The target is a pyrimidine 5-nucleotidase from Nosema bombycis, or possibly one domain of it. The site combines helix residues with a short stretch of strand and nearby loops, and the binder is a nanobody.

Target sequence: MKNVNILIILKLVLLTQVKPIQRPMYVPMIENIYPEAFIENKSYSYDKVLIFDIDHTLYKFSDQLHEAEREGHKRVIEKYKNCNPESLYLDGFPIDFDKCYSTFNITPLEYELLEKVDYAKYIQRASSKLINYLSNCKYKKCCFTNGLKWRAQPILQKLEIEEYFDCVIVTSDEGEAPIKKPEEKAYDFVEGLLDVKPGQIYFFDDMLDNIVGAWERGWNGFLVGKEEDLVDLVIRSGLN

Starting nanobody: EVQLVESGGGLVQAGGSLRLSCVASGITSPIHLMAWYRQPPGNERDWVATIYGEDTAYADSVKGRFTVSRDNAKNTLYLQMNSLEPEDTATYYCWDQPNPIWGQGTLVTVSS

A model of the two together, with the target as the first chain:
Amino acid sequence: MKNVNILIILKLVLLTQVKPIQRPMYVPMIENIYPEAFIENKSYSYDKVLIFDIDHTLYKFSDQLHEAEREGHKRVIEKYKNCNPESLYLDGFPIDFDKCYSTFNITPLEYELLEKVDYAKYIQRASSKLINYLSNCKYKKCCFTNGLKWRAQPILQKLEIEEYFDCVIVTSDEGEAPIKKPEEKAYDFVEGLLDVKPGQIYFFDDMLDNIVGAWERGWNGFLVGKEEDLVDLVIRSGLN
Amino acid sequence: EVQLVESGGGLVQAGGSLRLSCVASGITSPIHLMAWYRQPPGNERDWVATIYGEDTAYADSVKGRFTVSRDNAKNTLYLQMNSLEPEDTATYYCWDQPNPIWGQGTLVTVSS
């Protein structure tokens, strides 16, 4: 067994150099603006594409994070109290983010920076079950969130699952009315980006309105209930 | 074993009504997501309506004309179809998320 460990190490180094592990491409939804191409680092089956919402889908609702978000919104309210912001909020949360952006004359990113929420503080590593599924999954996998990259990236990194996704489709951090689910343009963007037929898309989201939007497109949409294990649902959908 | 059996299809004149039923057998029942789909001749299967607990949703093409409902005691999903148009001609299927399977379908033909 002379030099077998060295040969194995050299093969691993060569494989990583030839096929470097890349961070997923973060893709903001901007009408008719697509990145050049996906970075293809893995051998995938392209007959189906798995698309996951992030919040309350890849991890479950947390009272602690919810309250931190409420406190973040309080900081924004205090900053802009001269704009009479109270009618824009219900129980400490925005009724409509687009109204906040336009009333305060700020971008989505400026809003998120003023919240100053450390999302990773409230997120735990994903279950071994989820990590094992994602790491062994043969299908192309993407995230599709109404969150900004500023939110999505630290959450996915803390979950320790970021590396398993080919792309993370996020809401743009610019403009006063960024494209988001369940707007038709959001699904148009995903279809244009992935260049696949609607029937190839398997979409998992905790919000019924987002799933209805996907159904109208002919996507295979699955509602992730509060008590539902995501991996069990994905497997029942025929995606072993 | 879970099975979905659709019924109530048939031939109807434009402007008429039909009520479809989907009986789910072998389900242990609590509230779950169920839907109606339809497949027009020579086309792909399209989503029509969904029920989840007390929430309902409809495809734009059927809003105001179709009503989905459920009898949980009988494990039966219903689709009341009013003001039928020739474009509603299709084989209608029910679908169940906890057991993502399809029934055999029931044919609805709307004549002008």
């Amino acid at each position: 067994m002379k030099n077998v460990n060295i040969l194995i190490i050299l093969k691993l180094v060569l494989l990583t150099q030839v096929k470097p592990i890349q961070r997923p491409m973060y893709v903001p939804m901007i009408e008719n603006i697509y990145p050049e191409a996906f970075i293809e680092n893995k051998s995938y089956s392209y007959d189906k594409v798995l698309i996951f919402d992030i919040d309350h889908t890849l991890y479950k609702f947390s009272d602690q994070l919810h309250e931190a978000e409420r406190e973040g919104h309080k900081r924004v309210i205090e900053k802009y109290k001269n704009c009479n912001p109270e009618s824009l909020y219900l129980d400490g949360f925005p009724i409509d983010f687009d109204k906040c952006y336009s009333t305060f004359n700020i971008t989505p990113l400026e809003y998120e920076l003023l919240e100053k929420v450390d999302y990773a503080k409230y997120i735990q590593r994903a279950s071994s079950k989820l990590i094992n599924y994602l790491s062994n999954c043969k299908y192309k996998k993407c995230c599709f969130t109404n969150g900004l990259k500023w939110r999505a990236q630290p959450i996915l990194q803390k979950l320790e699952i970021e590396e398993y996704f080919d792309c993370v489709i996020v809401t743009s951090d610019e403009g006063e009315a960024p494209i988001k689910k369940p707007e038709e343009k959001a699904y148009d963007f995903v279809e244009g980006l992935l260049d696949v037929k609607p029937g190839q898309i398997y979409f998992f989201d905790d919000m019924l309105d987002n799933i209805v939007g996907a159904w109208e497109r002919g996507w295979n949409g699955f509602l992730v209930g509060k008590e539902e294990d995501l991996v069990d649902l994905v497997i029942r959908s025929g995606l072993n | 074993e879970v099975q979905l059996v659709e019924s109530g299809g048939g031939l109807v004149q434009a402007g008429g009504s039909l009520r479809l039923s989907c009986v789910a057998s072998g389900i242990t029942s609590p509230i779950h997501l169920m839907a109606w789909y339809r497949q027009p001749p020579g086309n792909e299967r399209d989503w029509v309506a969904t029920i989840y607990g007390e929430d309902t949703a409809y495809a734009d093409s059927v809003k105001g004309r179709f009503t989905v409902s459920r009898d949980n005691a009988k494990n039966t999903l219903y689709l009341q179809m009013n003001s039928l148009e020739p474009e509603d001609t299709a084989t209608y299927y029910c679908w169940d998320q906890p057991n993502p399977i399809w029934g055999q379908g029931t044919l609805v033909t709307v004549s002008s």

Numbering runs sequentially along each chain, not by an antibody scheme. On the target, L208, V212, W215 and E216 lie in helix, F222 and L223 in strand, and L233, R236 and S237 in helix again. All structures and effects on binding here are computed, and none is measured in a laboratory. Each trial makes one replacement in the baseline, the best design so far.

## Trial 1: W to F at position 95

The binder's W95, in CDR3, rests against the target's F222. Should the variant with F bind worse than the baseline?

Yes, it is predicted to bind worse, so W95 stays. F95 only grazes F222, which suggests that the smaller ring lacks the reach of tryptophan.

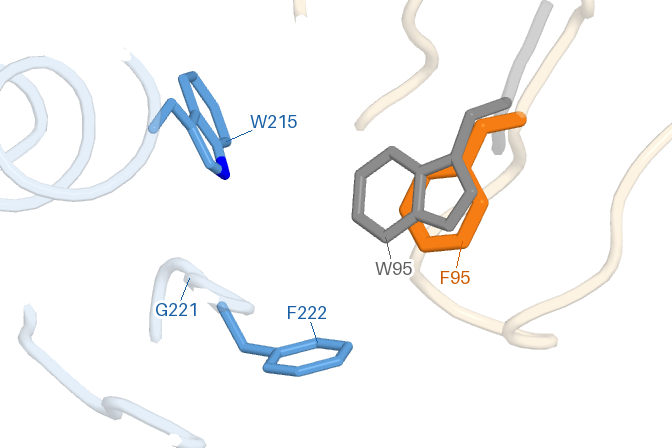
W to F at position 95 near the target's W215, G221 and F222, with the old side chain gray, the new one orange and target residues blue. Throughout, dashed lines are the polar contacts of just the one model drawn; the discussion ignores those that don't recur across predictions.

## Trial 2: L to A at position 33

L33, in CDR1, lies against the target's W215 and L223. How well does the nanobody bind with A there?

Far less well, in the prediction, and L33 is kept. A33 makes no steady contact, and the backbone hydrogen bond from the binder's D60 to the target's E216 disappears. A methyl group probably leaves a hollow between the hydrophobic W215 and L223.

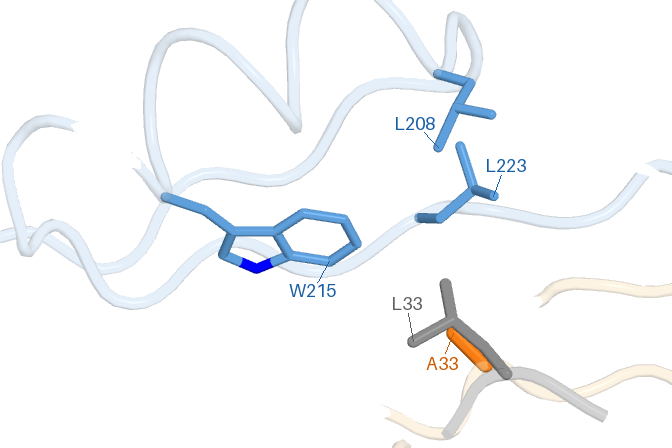
L to A at position 33, with the target's L208, W215 and L223.

## Trial 3: Y to I at position 52

Y52, in CDR2, touches the target's L223. Would a nanobody with isoleucine here hold the target more tightly than the baseline does, or less?

Neither: predicted binding is about the same, and Y52 remains. I52 meets the target's L208 instead, so one hydrophobic contact may be making up for another.

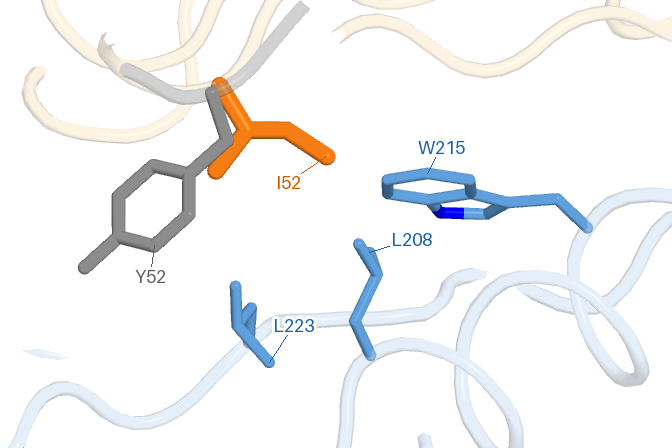
Y to I at position 52, with the target's L208, W215 and L223.

## Trial 4: T to W at position 50

T50, in CDR2, sits against the target's W215. Does W leave the target more firmly bound?

No, the modelled binding is far weaker, and T50 stays. The model cannot place this variant with confidence. A bulky indole may simply not fit where threonine meets W215.

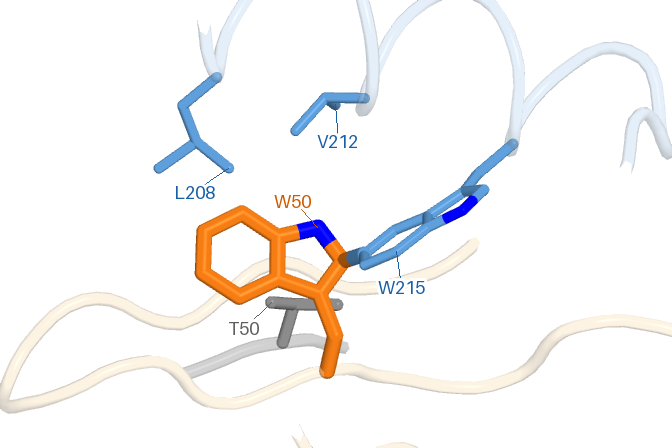
T to W at position 50, with the target's L208, V212 and W215.

## Trial 5: Q to M at position 97

Q97, in CDR3, touches the target's F222, L223 and L233 and hydrogen bonds to the backbone of L223. Would the variant with M bind weaker or stronger?

Much weaker, by prediction, so Q97 is retained. No reliable binding arrangement emerges. Methionine suits hydrophobic neighbours but lacks glutamine's amide, so the backbone hydrogen bond is probably what it fails to supply.

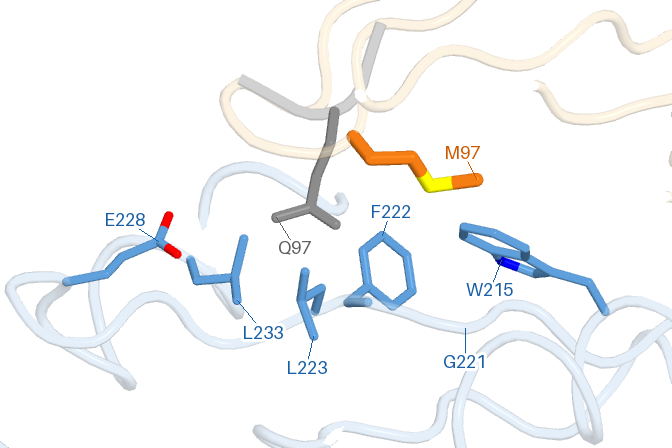
Q to M at position 97, with target residues including F222, L223 and L233.

## Trial 6: P to Y at position 98

P98, in CDR3, makes a backbone hydrogen bond to the target's R236. Is Y an upgrade?

Yes, a predicted upgrade, and Y98 joins the baseline. The same hydrogen bond persists, so the contacts do not explain the gain.

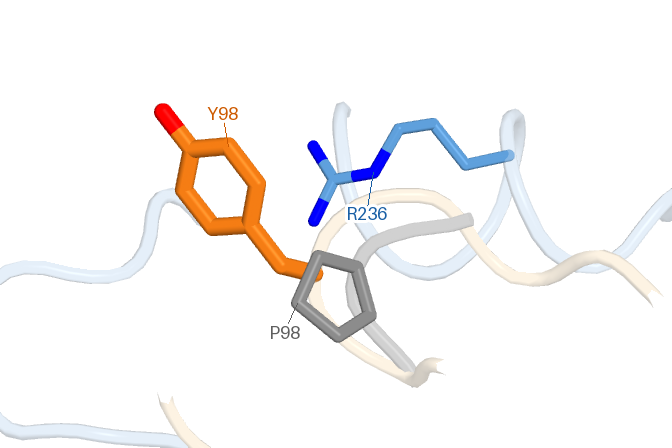
P to Y at position 98, with the target's R236.

## Trial 7: P to I at position 100

P100, in CDR3, leans on the target's F222 and R236. Should we expect the isoleucine variant to bind worse?

No, it is expected to bind about as well, and P100 stays. I100 touches the same residues, so either nonpolar side chain seems able to cover this surface.

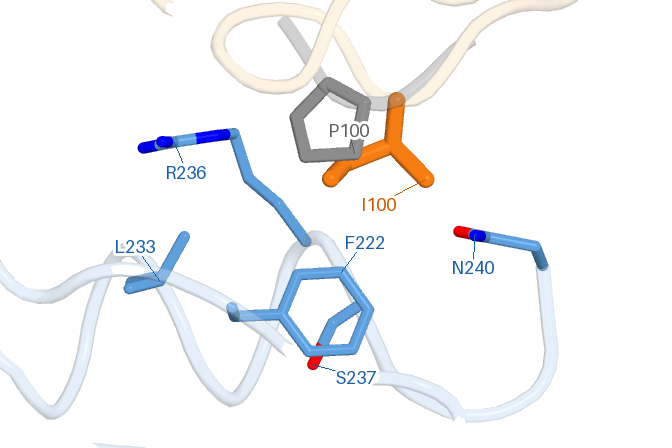
P to I at position 100, with target residues including F222, R236 and S237.

## Trial 8: Q to I at position 97

In the baseline, Q97 touches the target's F222 and L233 and hydrogen bonds to the L223 backbone. How does the nanobody fare with isoleucine?

Its predicted binding is far poorer, and Q97 is kept. The nanobody docks differently, with I97 against the target's L208. Like methionine, isoleucine has no side chain able to form that hydrogen bond, which may be what fixes the loop in place.

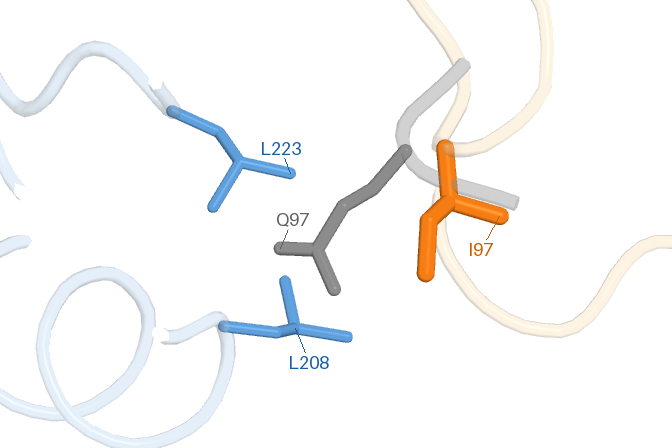
Q to I at position 97, with the target's L208 and L223 and the old binder laid onto the new pose.

## Trial 9: T to S at position 50

The binder's T50 contacts the target's W215. Does the variant with S bind better or worse than the baseline?

Far worse in the model, so T50 remains. S50 still touches W215, but the binder's P100 loses the target's F222. Since both larger and smaller residues fare badly, threonine's exact shape may help seat the whole nanobody.

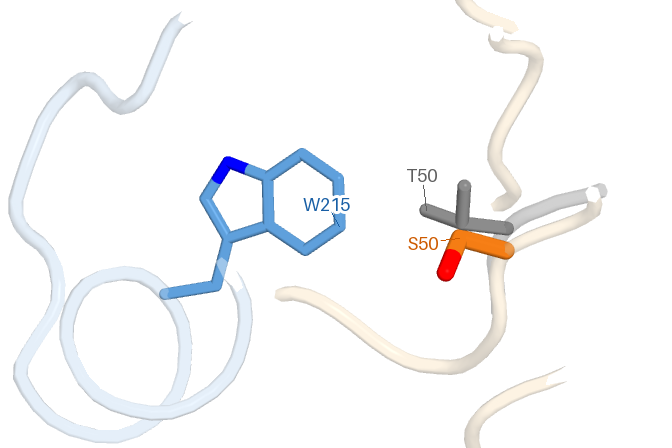
T to S at position 50, with the target's W215.

## Trial 10: A to V at position 57

A57, in CDR2, only brushes the target's V212 in the baseline. Does V hold the target more firmly?

Yes, more firmly by prediction, and V57 is carried forward. It settles against both L208 and V212. Its extra methyl groups probably fill spare room beside these hydrophobic helix residues.

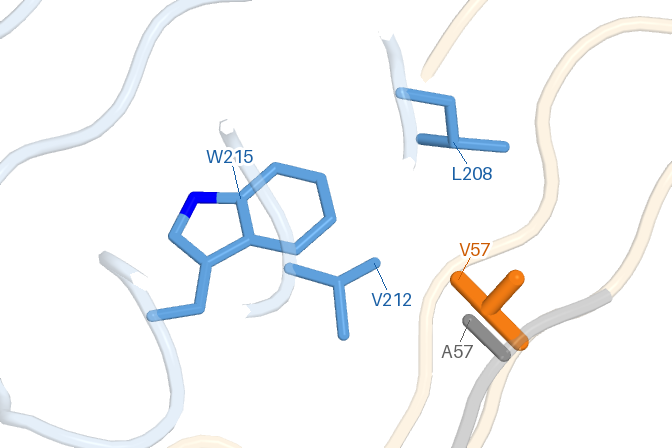
A to V at position 57, with the target's L208, V212 and W215.

## Trial 11: T to W at position 50

T50 still lies against the target's W215, but the baseline now carries V57 and Y98. Would the variant with W bind weaker or stronger in this setting?

Far weaker, the prediction says, and T50 stays. Again the variant has no dependable placement, so the other changes do not appear to make room for the indole.

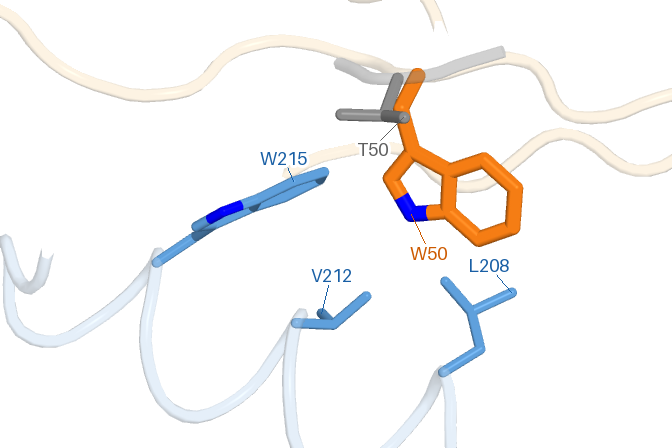
T to W at position 50 in the updated baseline, with the target's L208, V212 and W215.

## Trial 12: L to F at position 33

The binder's L33 spans the target's W215 and L223. Is F an upgrade?

No, a large predicted downgrade, and L33 is retained. F33 keeps both partners, but in CDR3, Y98 stops resting against the target's R236, and P100 loses F222 and S237. The ring may shift the nanobody enough to loosen that loop. Together with the alanine result, this suggests a space sized for leucine.

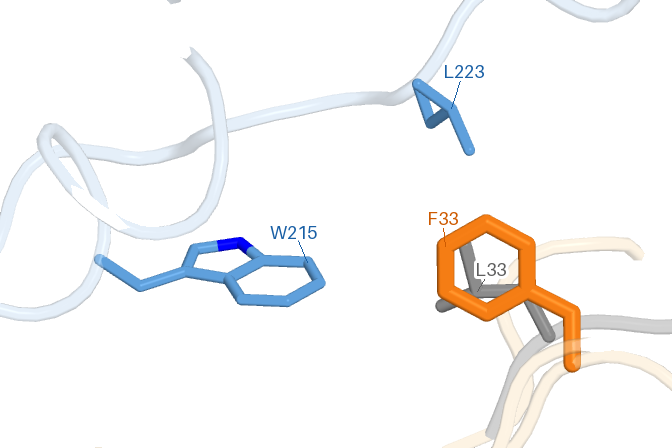
L to F at position 33, with the target's W215 and L223.

## Trial 13: P to K at position 100

P100 now touches the target's F222, R236 and S237. Should the variant with K bind worse than the baseline?

Yes, it is computed to bind far worse, so P100 remains. The model finds no convincing way to dock it. A long, positively charged side chain plausibly sits poorly beside the positive R236 and hydrophobic F222.

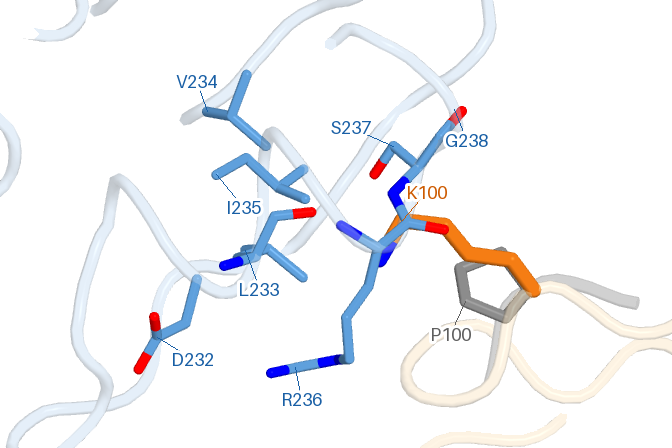
P to K at position 100, with target residues including L233, R236 and S237 and the variant laid onto the earlier design's pose.

## Trial 14: Y to I at position 98

Y98 now lies against the target's R236 as well as making the backbone hydrogen bond to it. How well does the nanobody bind with isoleucine?

Less well, as modelled, and Y98 stays. I98 keeps only the hydrogen bond, while the binder's L33 loses the target's W215 and P100 loses F222. A flat aromatic ring may suit arginine better than either isoleucine or proline does.

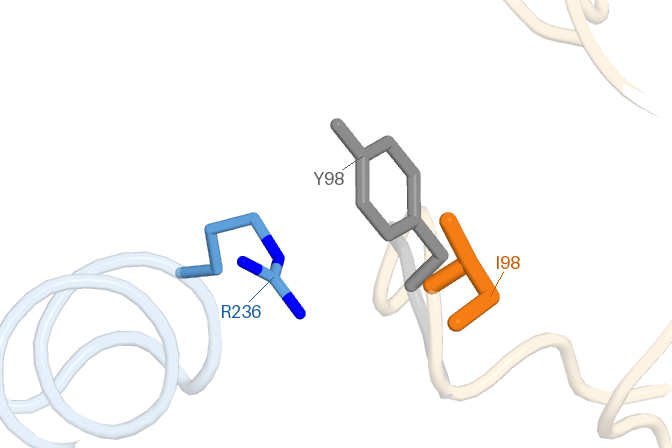
Y to I at position 98, with the target's R236.

## Trial 15: Y to L at position 52

The binder's Y52 rests on the target's L223. Does the variant with L bind better or worse?

Worse, according to the prediction, so Y52 is kept. L52 still touches L223, and the contacts give no clear explanation. It may cover less surface than tyrosine without picking up L208 as isoleucine does.

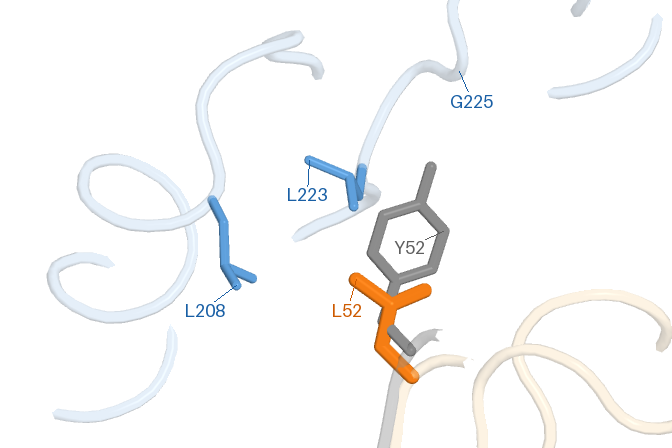
Y to L at position 52, with the target's L208, L223 and G225.

## Trial 16: P to N at position 100

P100 sits against the target's F222, R236 and S237. Is the target held more firmly with N?

Yes, predicted binding is firmer, and N100 enters the baseline. It touches F222 and S237 and hydrogen bonds to the backbone of R236 and S237, although the binder's Q97 loses the target's L233. A short, neutral amide probably satisfies backbone groups near the helix end, which proline and isoleucine cannot do, while avoiding lysine's charge.

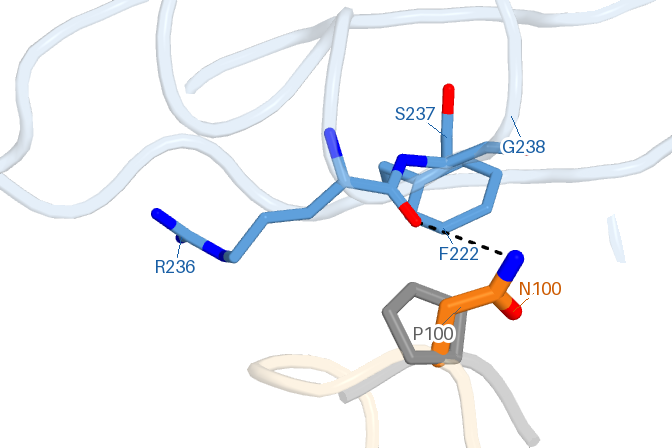
P to N at position 100, with the target's F222, R236, S237 and G238.

## Trial 17: A to G at position 59

A59, in CDR2, makes only glancing contact with the target's E216. Would the variant with G bind weaker or stronger?

Neither, as the predictions are roughly equal, and A59 stays. G59 is just as marginal to E216, so the methyl group seems to contribute little.

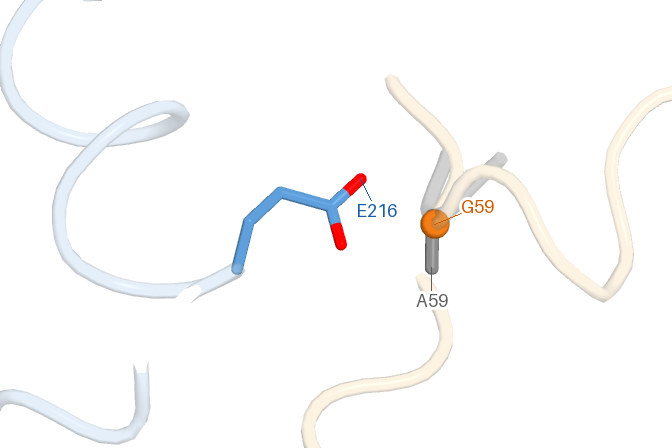
A to G at position 59, with the target's E216.

## What the target asks of a binder

The best design carries A to V at position 57, P to Y at position 98 and P to N at position 100. It is predicted to bind far better than the starting nanobody, with a confidently modelled interface.

Final nanobody: EVQLVESGGGLVQAGGSLRLSCVASGITSPIHLMAWYRQPPGNERDWVATIYGEDTVYADSVKGRFTVSRDNAKNTLYLQMNSLEPEDTATYYCWDQYNNIWGQGTLVTVSS

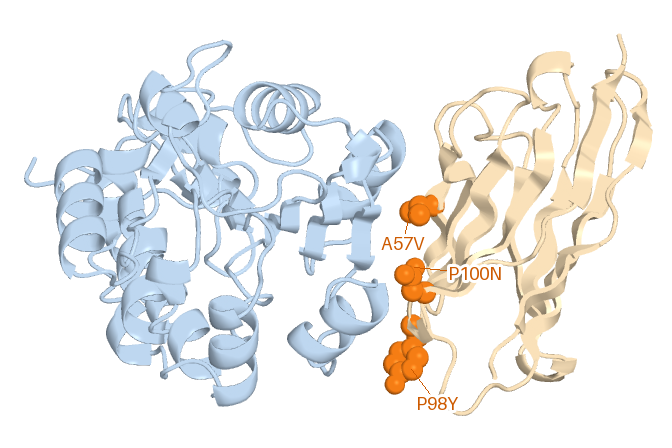
The whole final complex, with the target pale blue, the binder pale orange and side chains that differ from the start as orange spheres.

The predictions favor a closely fitted, largely hydrophobic face over the target's V212, W215 and L223. On the binder, that means leucine at 33 and threonine at 50, where both larger and smaller replacements do badly, and valine at 57. Tyrosine serves at 52, where isoleucine does about as well but leucine does not. The framework's W47 and D60 also meet the target around E216, though neither is tested.

In CDR3, the predictions favor tryptophan at 95 to reach the target's F222 and tyrosine at 98 beside R236. They also favor neutral amides that hydrogen bond to the target's backbone: glutamine at 97 for L223, and asparagine at 100 for R236 and S237. They count against a smaller ring at 95, nonpolar substitutes at 97, isoleucine at 98 and lysine at 100.